Student: Which surface of the target, a DUF559 domain-containing protein from Collinsella, does this 63-residue helical minibinder cover? Here are the sequences.

Target: METAFVMMLVMPKREGGLGIRGLEMDYRIEVNARARHLTARSCFYCDVYLPRIHLDIEYHGFFHDDEMRAVEDDERERALRAMGHGVMAIRRWGFFNRAVFGRFMLCIRRKMGISPAALPDEFELRQEELRRFVLRRMA

Starting binder: MQREIFEELEREVAQVLRRYRELIEATGEPYTLEELFELVFEAVERVLRRAAREAREARRRQQ

Predicted complex (target, then binder):
């Protein structure tokens, strides 16, 4: 799933992706004084991070989280946001829901400053083709 | 290590795109997004799998 997610971000806009450059993988963020009271952890690792807009993008995978995992996710988000990092997350079923997926991708585009005028004419068609490809790999 | 990984990812994707377009022009075959997507997916997966292995090893050594 992470592969498909990264692919949605880095594929050129001509091919339905966001054309993102400068993506960071397994990005380490040290806990500082702003978040020290929110977590016992010394650092967080972001699977996908966009340094230019200080954004942690998370995919919550196949296994359903238990109650402890949900608490840890909330703690992580609060700590990261206290340190000035954005956090956006999508679950597996978000890919299946066109409206949820579309809003998620739009939010990233807006944060990146990608104007609607900069999108190629076939962008939505190509993005839907890319989404359908990803869904086949998720089955 | 992490800078190398994201630079490699970008290079691999760009290389796949270039090779695919060159193949289409040389053979006259119709461009299909599905074929391109499969090639890119395999390249991205390879880079991410290696990156995950290296990250796991690095964290273990820091213990």
């Amino acid at each position: 799933m992470e592969t498909a997610f990264v692919m949605m971000l880095v594929m050129p806009k001509r091919e339905g992706g966001l054309g993102i450059r400068g993506l960071e993988m397994d990005y380490r963020i040290e806990v500082n004084a702003r978040a020290r009271h929110l977590t016992a952890r010394s650092c967080f690792y972001c699977d996908v991070y966009l340094p230019r807009i200080h954004l942690d993008i998370e995919y919550h995978g196949f296994f359903h989280d238990d109650e402890m995992r949900a608490v840890e996710d909330d703690e992580r988000e609060r700590a990261l946001r206290a340190m000035g990092h954005g956090v956006m997350a999508i679950r597996r079923w978000g890919f299946f829901n066109r409206a949820v997926f579309g809003r998620f991708m739009l939010c990233i585009r807006r944060k990146m400053g990608i104007s609607p005028a900069a999108l190629p004419d076939e962008f939505e068609l190509r993005q839907e083709e890319l989404r359908r490809f990803v869904l086949r790999r998720m089955a | 290590m992490q800078r190398e990984i994201f630079e490699e990812l970008e290079r691999e994707v760009a290389q796949v795109l270039r090779r695919y377009r060159e193949l289409i022009e040389a053979t006259g075959e119709p461009y299909t997004l599905e074929e391109l997507f499969e090639l890119v997916f395999e390249a991205v997966e390879r880079v991410l799998r290696r990156a995950a292995r290296e990250a796991r090893e690095a964290r273990r050594r820091q213990q």

Tutor: It lies across the target's first helix, a helix near the C-terminus, and neighbouring loops and strands. All structures and binding outcomes here are computed, not measured.

Student: The first design makes the binder replacements Leu17Tyr and Arg59Tyr. Leu17 touches target Pro12, while Arg59 forms a salt bridge with Asp26 and rests against Tyr45. In which direction does this push predicted binding?

Tutor: Downward. No reliable pose emerges, so the new contacts are unknown. Either tyrosine may be a poor fit.

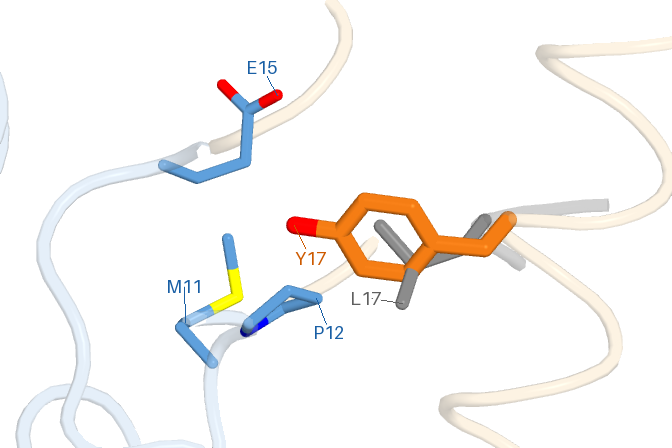
Leu17Tyr near target Met11, Pro12 and Glu15, with the old side chain gray, the new one orange and target residues blue. Throughout, dashed lines are the polar contacts of just the one model drawn; the text goes by what most predictions agree on, which may be fewer bonds.

Student: With Val44Ile and Ala58Glu, would the binder lose grip? Val44 meets target Thr3 and Val6; Ala58 has no lasting contact.

Tutor: No, its predicted grip tightens. Ile44 also reaches Met7, while Glu58 finds no steady partner, so fuller hydrophobic packing is the likelier cause. This becomes the parent sequence, on which later replacements build.

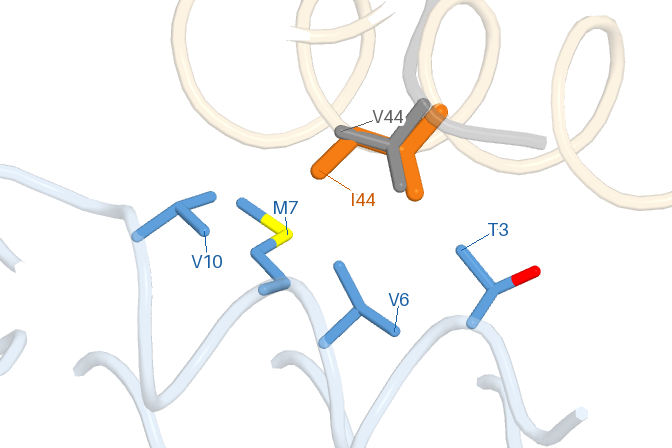
Val44Ile beside target Thr3, Val6, Met7 and Val10.

Student: I need a binder at least as good as the parent sequence. Does Arg3Trp with Leu36Tyr and Arg59Lys clear that bar? Arg3 grazes target Glu24, Leu36 grazes Glu15, and Arg59 holds Asp26 and Tyr45.

Tutor: No, it is predicted to fall far short. Tyr36 meets Met11 and Glu15, but Trp3 and Lys59 hold nothing steadily. Losing arginine's reach may matter, though the causes cannot be separated.

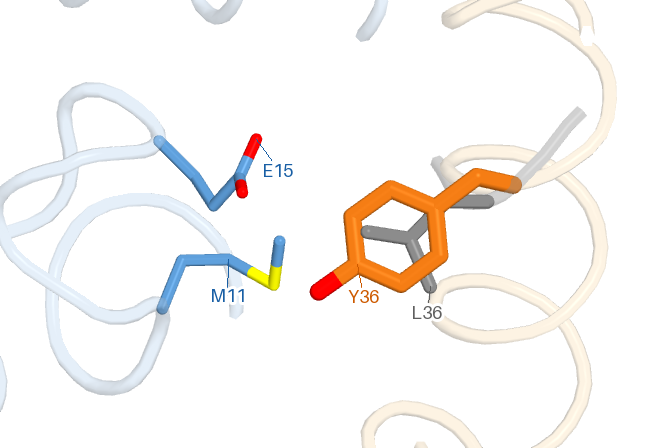
Leu36Tyr beside target Met11 and Glu15.

Student: What do Ile5Thr, Phe6Ser and Glu10Asp do to affinity? Ile5 has no regular partner, Phe6 covers target Gly22, Leu23 and Met25, and Glu10 touches Arg21 and hydrogen-bonds to the Gly22 backbone.

Tutor: They raise predicted affinity, and all enter the parent sequence. Thr5 touches Met25, Ser6 hydrogen-bonds to the backbone of Gly22 and Leu23, and Asp10 keeps glutamate's contacts. Exposed loop backbone plausibly suits small polar partners.

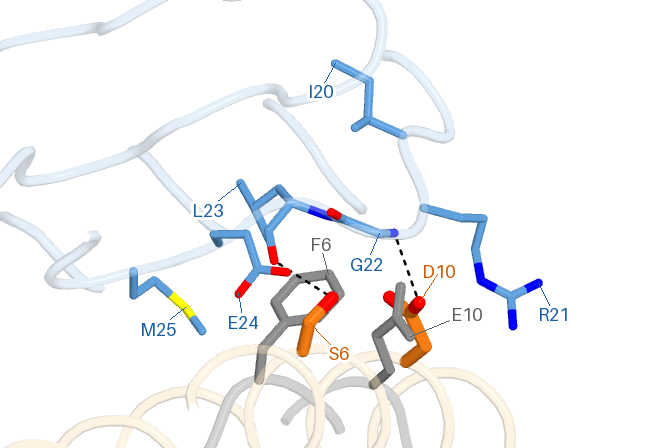
Phe6Ser and Glu10Asp along target residues Ile20 to Met25.

Student: Is binding diminished by Glu38Asp and Leu48Val? Glu38 touches target Phe133 and pairs with Arg137; Leu48 touches Glu2, Thr3 and Met25.

Tutor: No, it is enhanced in the prediction, and both stay. Asp38 keeps the same partners and Val48 gives up Thr3. Binder Leu9 gains Leu23, although Arg59 loses its bridge to Asp26. Shorter side chains may let the helices settle better.

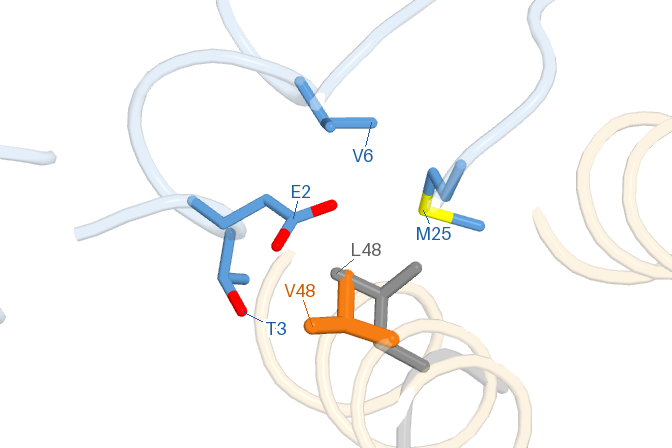
Leu48Val beside target Glu2, Thr3, Val6 and Met25.

Student: Would Leu36Tyr with Gln62Glu be preferred over the parent sequence? Leu36 now lacks a steady contact, and Gln62 hydrogen-bonds to target Arg28.

Tutor: No, the parent sequence is predicted to bind better. Tyr36 reaches Met11 and Glu15, and Glu62 forms a salt bridge with Arg28. These gains leave the decline unexplained.

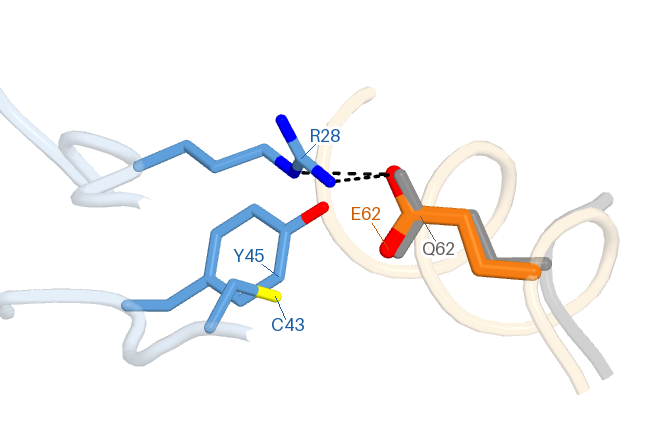
Gln62Glu near target Arg28, Cys43 and Tyr45.

Student: Which way do Glu34Leu and Phe41His push binding? Glu34 touches target Phe133 and pairs with Arg136. Phe41 nestles among Thr3, Ala4, Met7, Phe133 and Arg137.

Tutor: Downward, by prediction. Leu34 keeps Phe133 but cannot form the salt bridge, and His41 loses Ala4. The missing charge, or a more polar ring in a largely hydrophobic pocket, could be responsible.

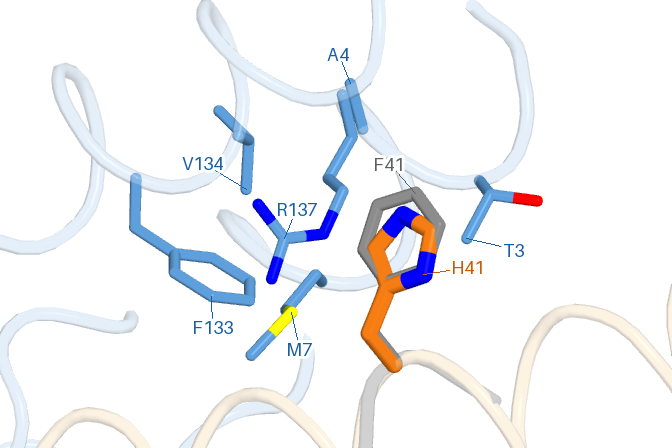
Phe41His among target Thr3, Ala4, Met7, Phe133 and Arg137.

Student: Would Val47Ile with Val48Leu loosen the grip? Both valines touch target Met25, and Val48 also meets Glu2.

Tutor: Yes, the modelled grip loosens greatly. Leu48 adds Thr3 and Val6, but Ile47 loses its contact and binder Ser6 leaves Gly22 and Glu24. Extra bulk probably disturbs this corner, consistent with the earlier gain when position 48 shrank.

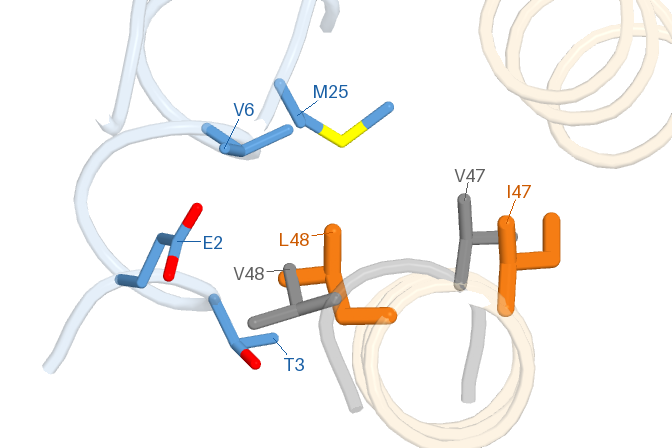
Val48Leu and Val47Ile near target Glu2, Thr3, Val6 and Met25.

Student: Does Glu4Pro at least match the parent sequence? Glu4, at the start of the binder's first helix, has no steady target contact.

Tutor: Yes, it is predicted to surpass it, and takes its place. Pro4 has no partner either, but neighbouring Arg3 gains a salt bridge and a backbone hydrogen bond with target Glu24, which Ser6 releases. Proline suits helix starts, and its rigidity may position Arg3.

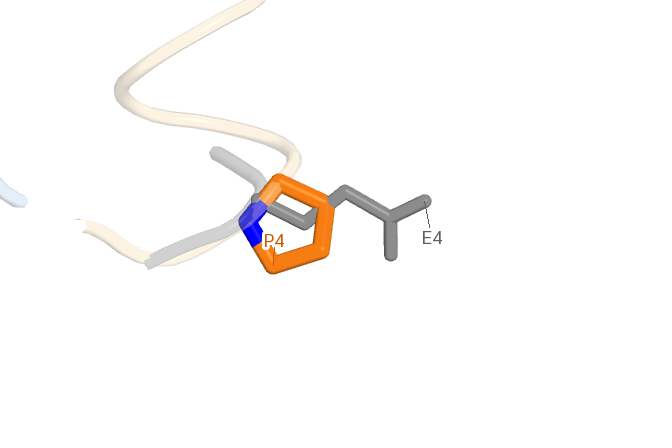
Glu4Pro, with no target residue close enough to be drawn.

Student: What do Val13Ile, Ile44Leu and Arg59Ile do to affinity? Val13 brushes target Val10, Ile44 touches Thr3, Val6 and Met7, and Arg59 rests against Tyr45.

Tutor: They sharply reduce predicted affinity. Ile13 meets Val10 and Ile59 keeps Tyr45, but Leu44 loses Thr3, and binder Arg3 lets go of Glu24. Leucine's different branching may fit less well, though any of the three could contribute.

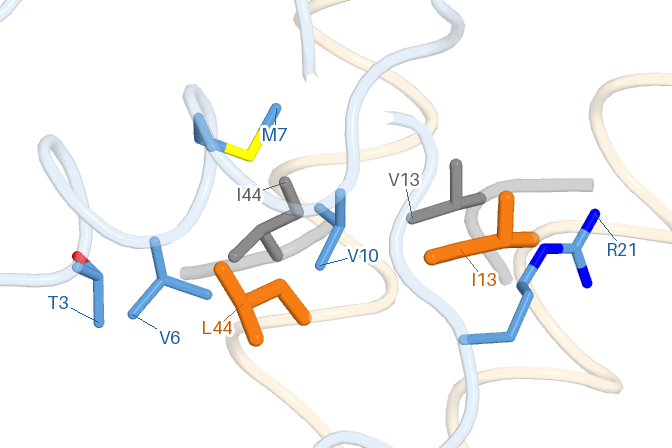
Ile44Leu and Val13Ile near target Thr3, Val6, Met7, Val10 and Arg21.

Student: Is binding diminished by Leu17Thr with Gln62Glu? Leu17 touches target Pro12, and Gln62 now only skims Arg28 and Tyr45.

Tutor: Yes, predicted binding is diminished. Glu62 pairs with Arg28, but Thr17 loses Pro12. That lost hydrophobic contact may count, although Glu62 also appears in an earlier decline.

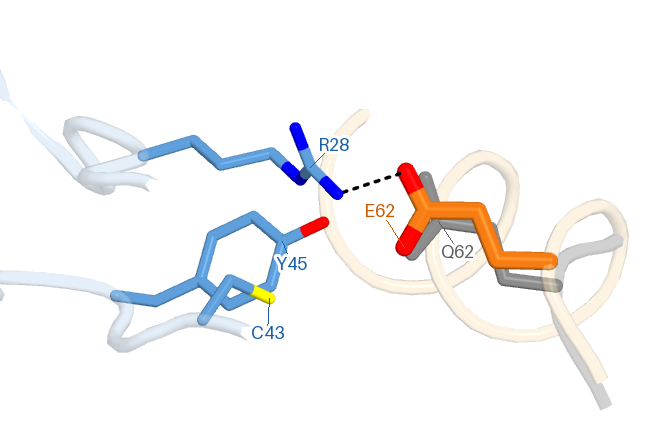
Gln62Glu beside target Arg28, Cys43 and Tyr45.

Student: Would Glu42Asp be preferred over the parent sequence? Glu42 makes only faint contact with target Arg137.

Tutor: No, the two are predicted to bind about equally, so the parent sequence stays. Asp42 forms a salt bridge with Arg137, perhaps adding little because binder Asp38 already pairs with it.

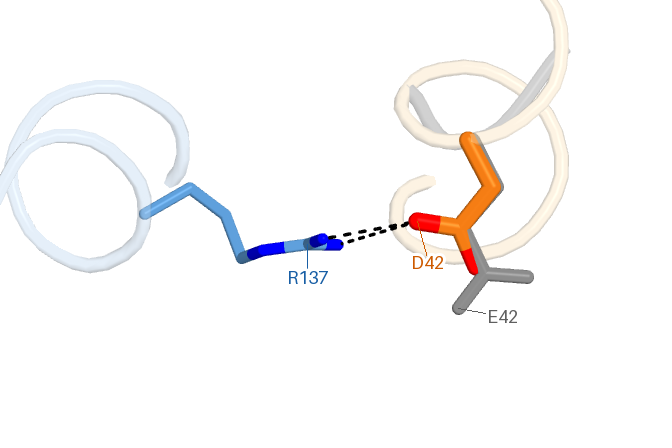
Glu42Asp beside target Arg137.

Student: Where do Leu17Thr and Val40Ala push binding? Leu17 lies against target Pro12, and Val40 against Met7 and Met11.

Tutor: Nowhere much; predicted binding stays put. Here Thr17 keeps Pro12. Ala40 retains only Met11, while binder Val13 gains Val10 and Met11, possibly compensating. Neither replacement is kept.

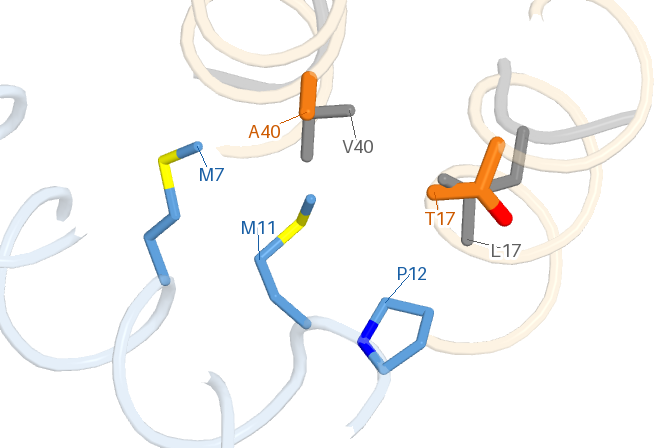
Val40Ala and Leu17Thr near target Met7, Met11 and Pro12.

Student: Would Val40Ala alone, trimming the side chain that meets those target methionines, cost any grip?

Tutor: No, the expected grip is about the same, and the parent sequence stands. Ala40 again holds Met11 without Met7, which binder Phe37, Phe41 and Ile44 probably cover well enough.

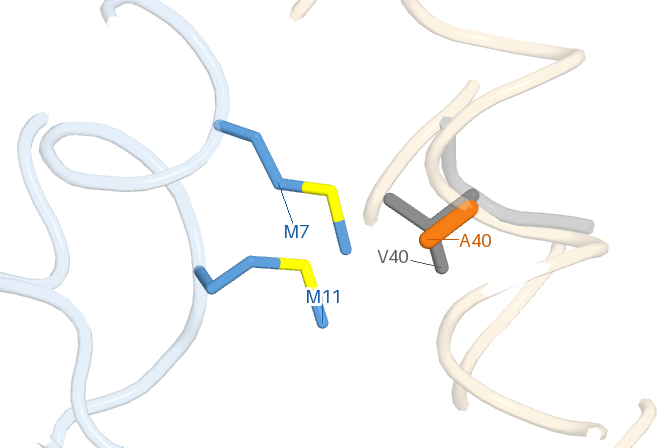
Val40Ala beside target Met7 and Met11.

Student: Does Leu17Thr with Glu42Asp hold up against the parent sequence? The old residues touch target Pro12 and, faintly, Arg137, respectively.

Tutor: No, it falls far short in the prediction. Asp42 pairs with Arg137, but Thr17 loses Pro12 and binder Arg3 loses Glu24. Since Glu42Asp alone is neutral, suspicion falls on threonine or the combination. Thr17 seems tolerated only when the Pro12 contact survives.

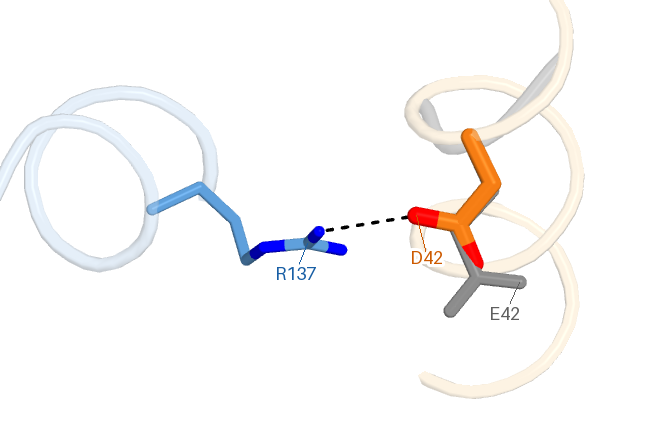
Glu42Asp next to target Arg137.

Student: What do Leu33Met and Val40Arg do to affinity? Leu33 grazes target Glu15, Arg126 and Glu129, and Val40 touches Met7 and Met11.

Tutor: They greatly reduce computed affinity. Met33 meets Arg126, and Arg40 abandons the methionines for a salt bridge with Glu15. Binder Leu9 loses Val6, Leu23 and Met25. A site that accepts valine or alanine probably cannot house a long, charged side chain without shifting the binder.

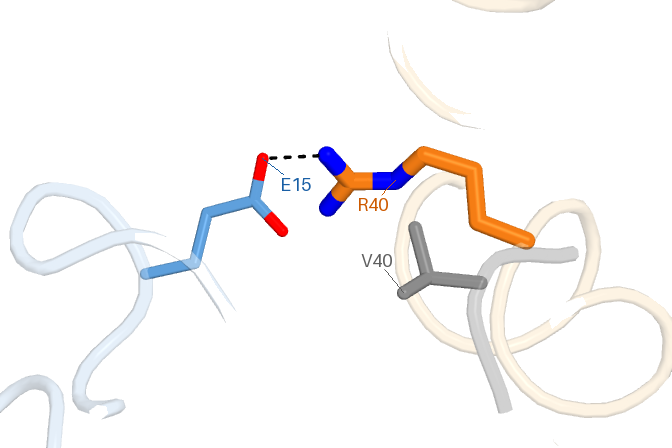
Val40Arg near target Glu15, with the old binder laid onto the new pose.

Student: Is binding diminished by Met1Lys and Gln62Asp? Met1 brushes target Glu24, and Gln62 brushes Arg28 and Tyr45.

Tutor: No, predicted binding is essentially unchanged, and neither is kept. Lys1 remains marginal, while Asp62 pairs with Arg28 and hydrogen-bonds to Tyr45. Contacts at an exposed helix end may be worth little.

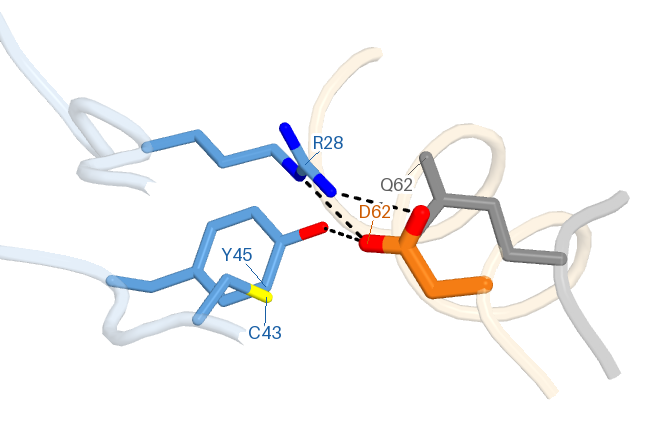
Gln62Asp near target Arg28, Cys43 and Tyr45.

Student: Which design is best overall?

Tutor: The one carrying Glu4Pro, Ile5Thr, Phe6Ser, Glu10Asp, Glu38Asp, Val44Ile, Leu48Val and Ala58Glu. It is predicted to bind far better than the starting design, with a confidently modelled interface.

Its sequence: MQRPTSEELDREVAQVLRRYRELIEATGEPYTLEELFDLVFEAIERVVRRAAREAREERRRQQ

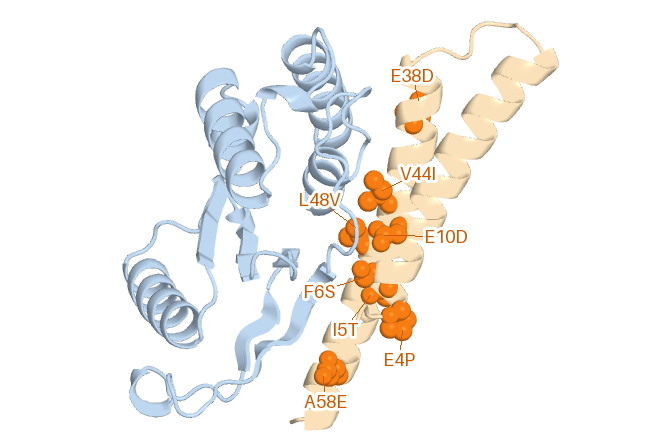
The final complex, target pale blue and binder pale orange, with side chains that differ from the start as orange spheres.

Student: So what does this target want from a binder?

Tutor: The predictions favor a hydrophobic centre, with binder Phe37, Phe41 and Ile44 covering target Met7 and the surface from Thr3 to Phe133. Positions 40 and 48 suit small nonpolar side chains, while Leu9 covers Leu23 and Met25, and Leu17 covers Pro12.

Around that centre, they favor acids at binder positions 34 and 38 facing Arg136 and Arg137, and short polar residues at 6 and 10 for the loop backbone. Arg3 engages Glu24, apparently helped by Pro4. At the far end, Glu58 pairs with Arg28 and joins Arg59 against Tyr45.

Designs with extra bulk at 47 and 48, arginine at 40, histidine at 41, tyrosine at 36 or a replaced Arg59 all fare worse in prediction, though always alongside other changes. Avoid giving up hydrophobic packing for peripheral salt bridges, since those added at 42 and 62 bring no predicted gain.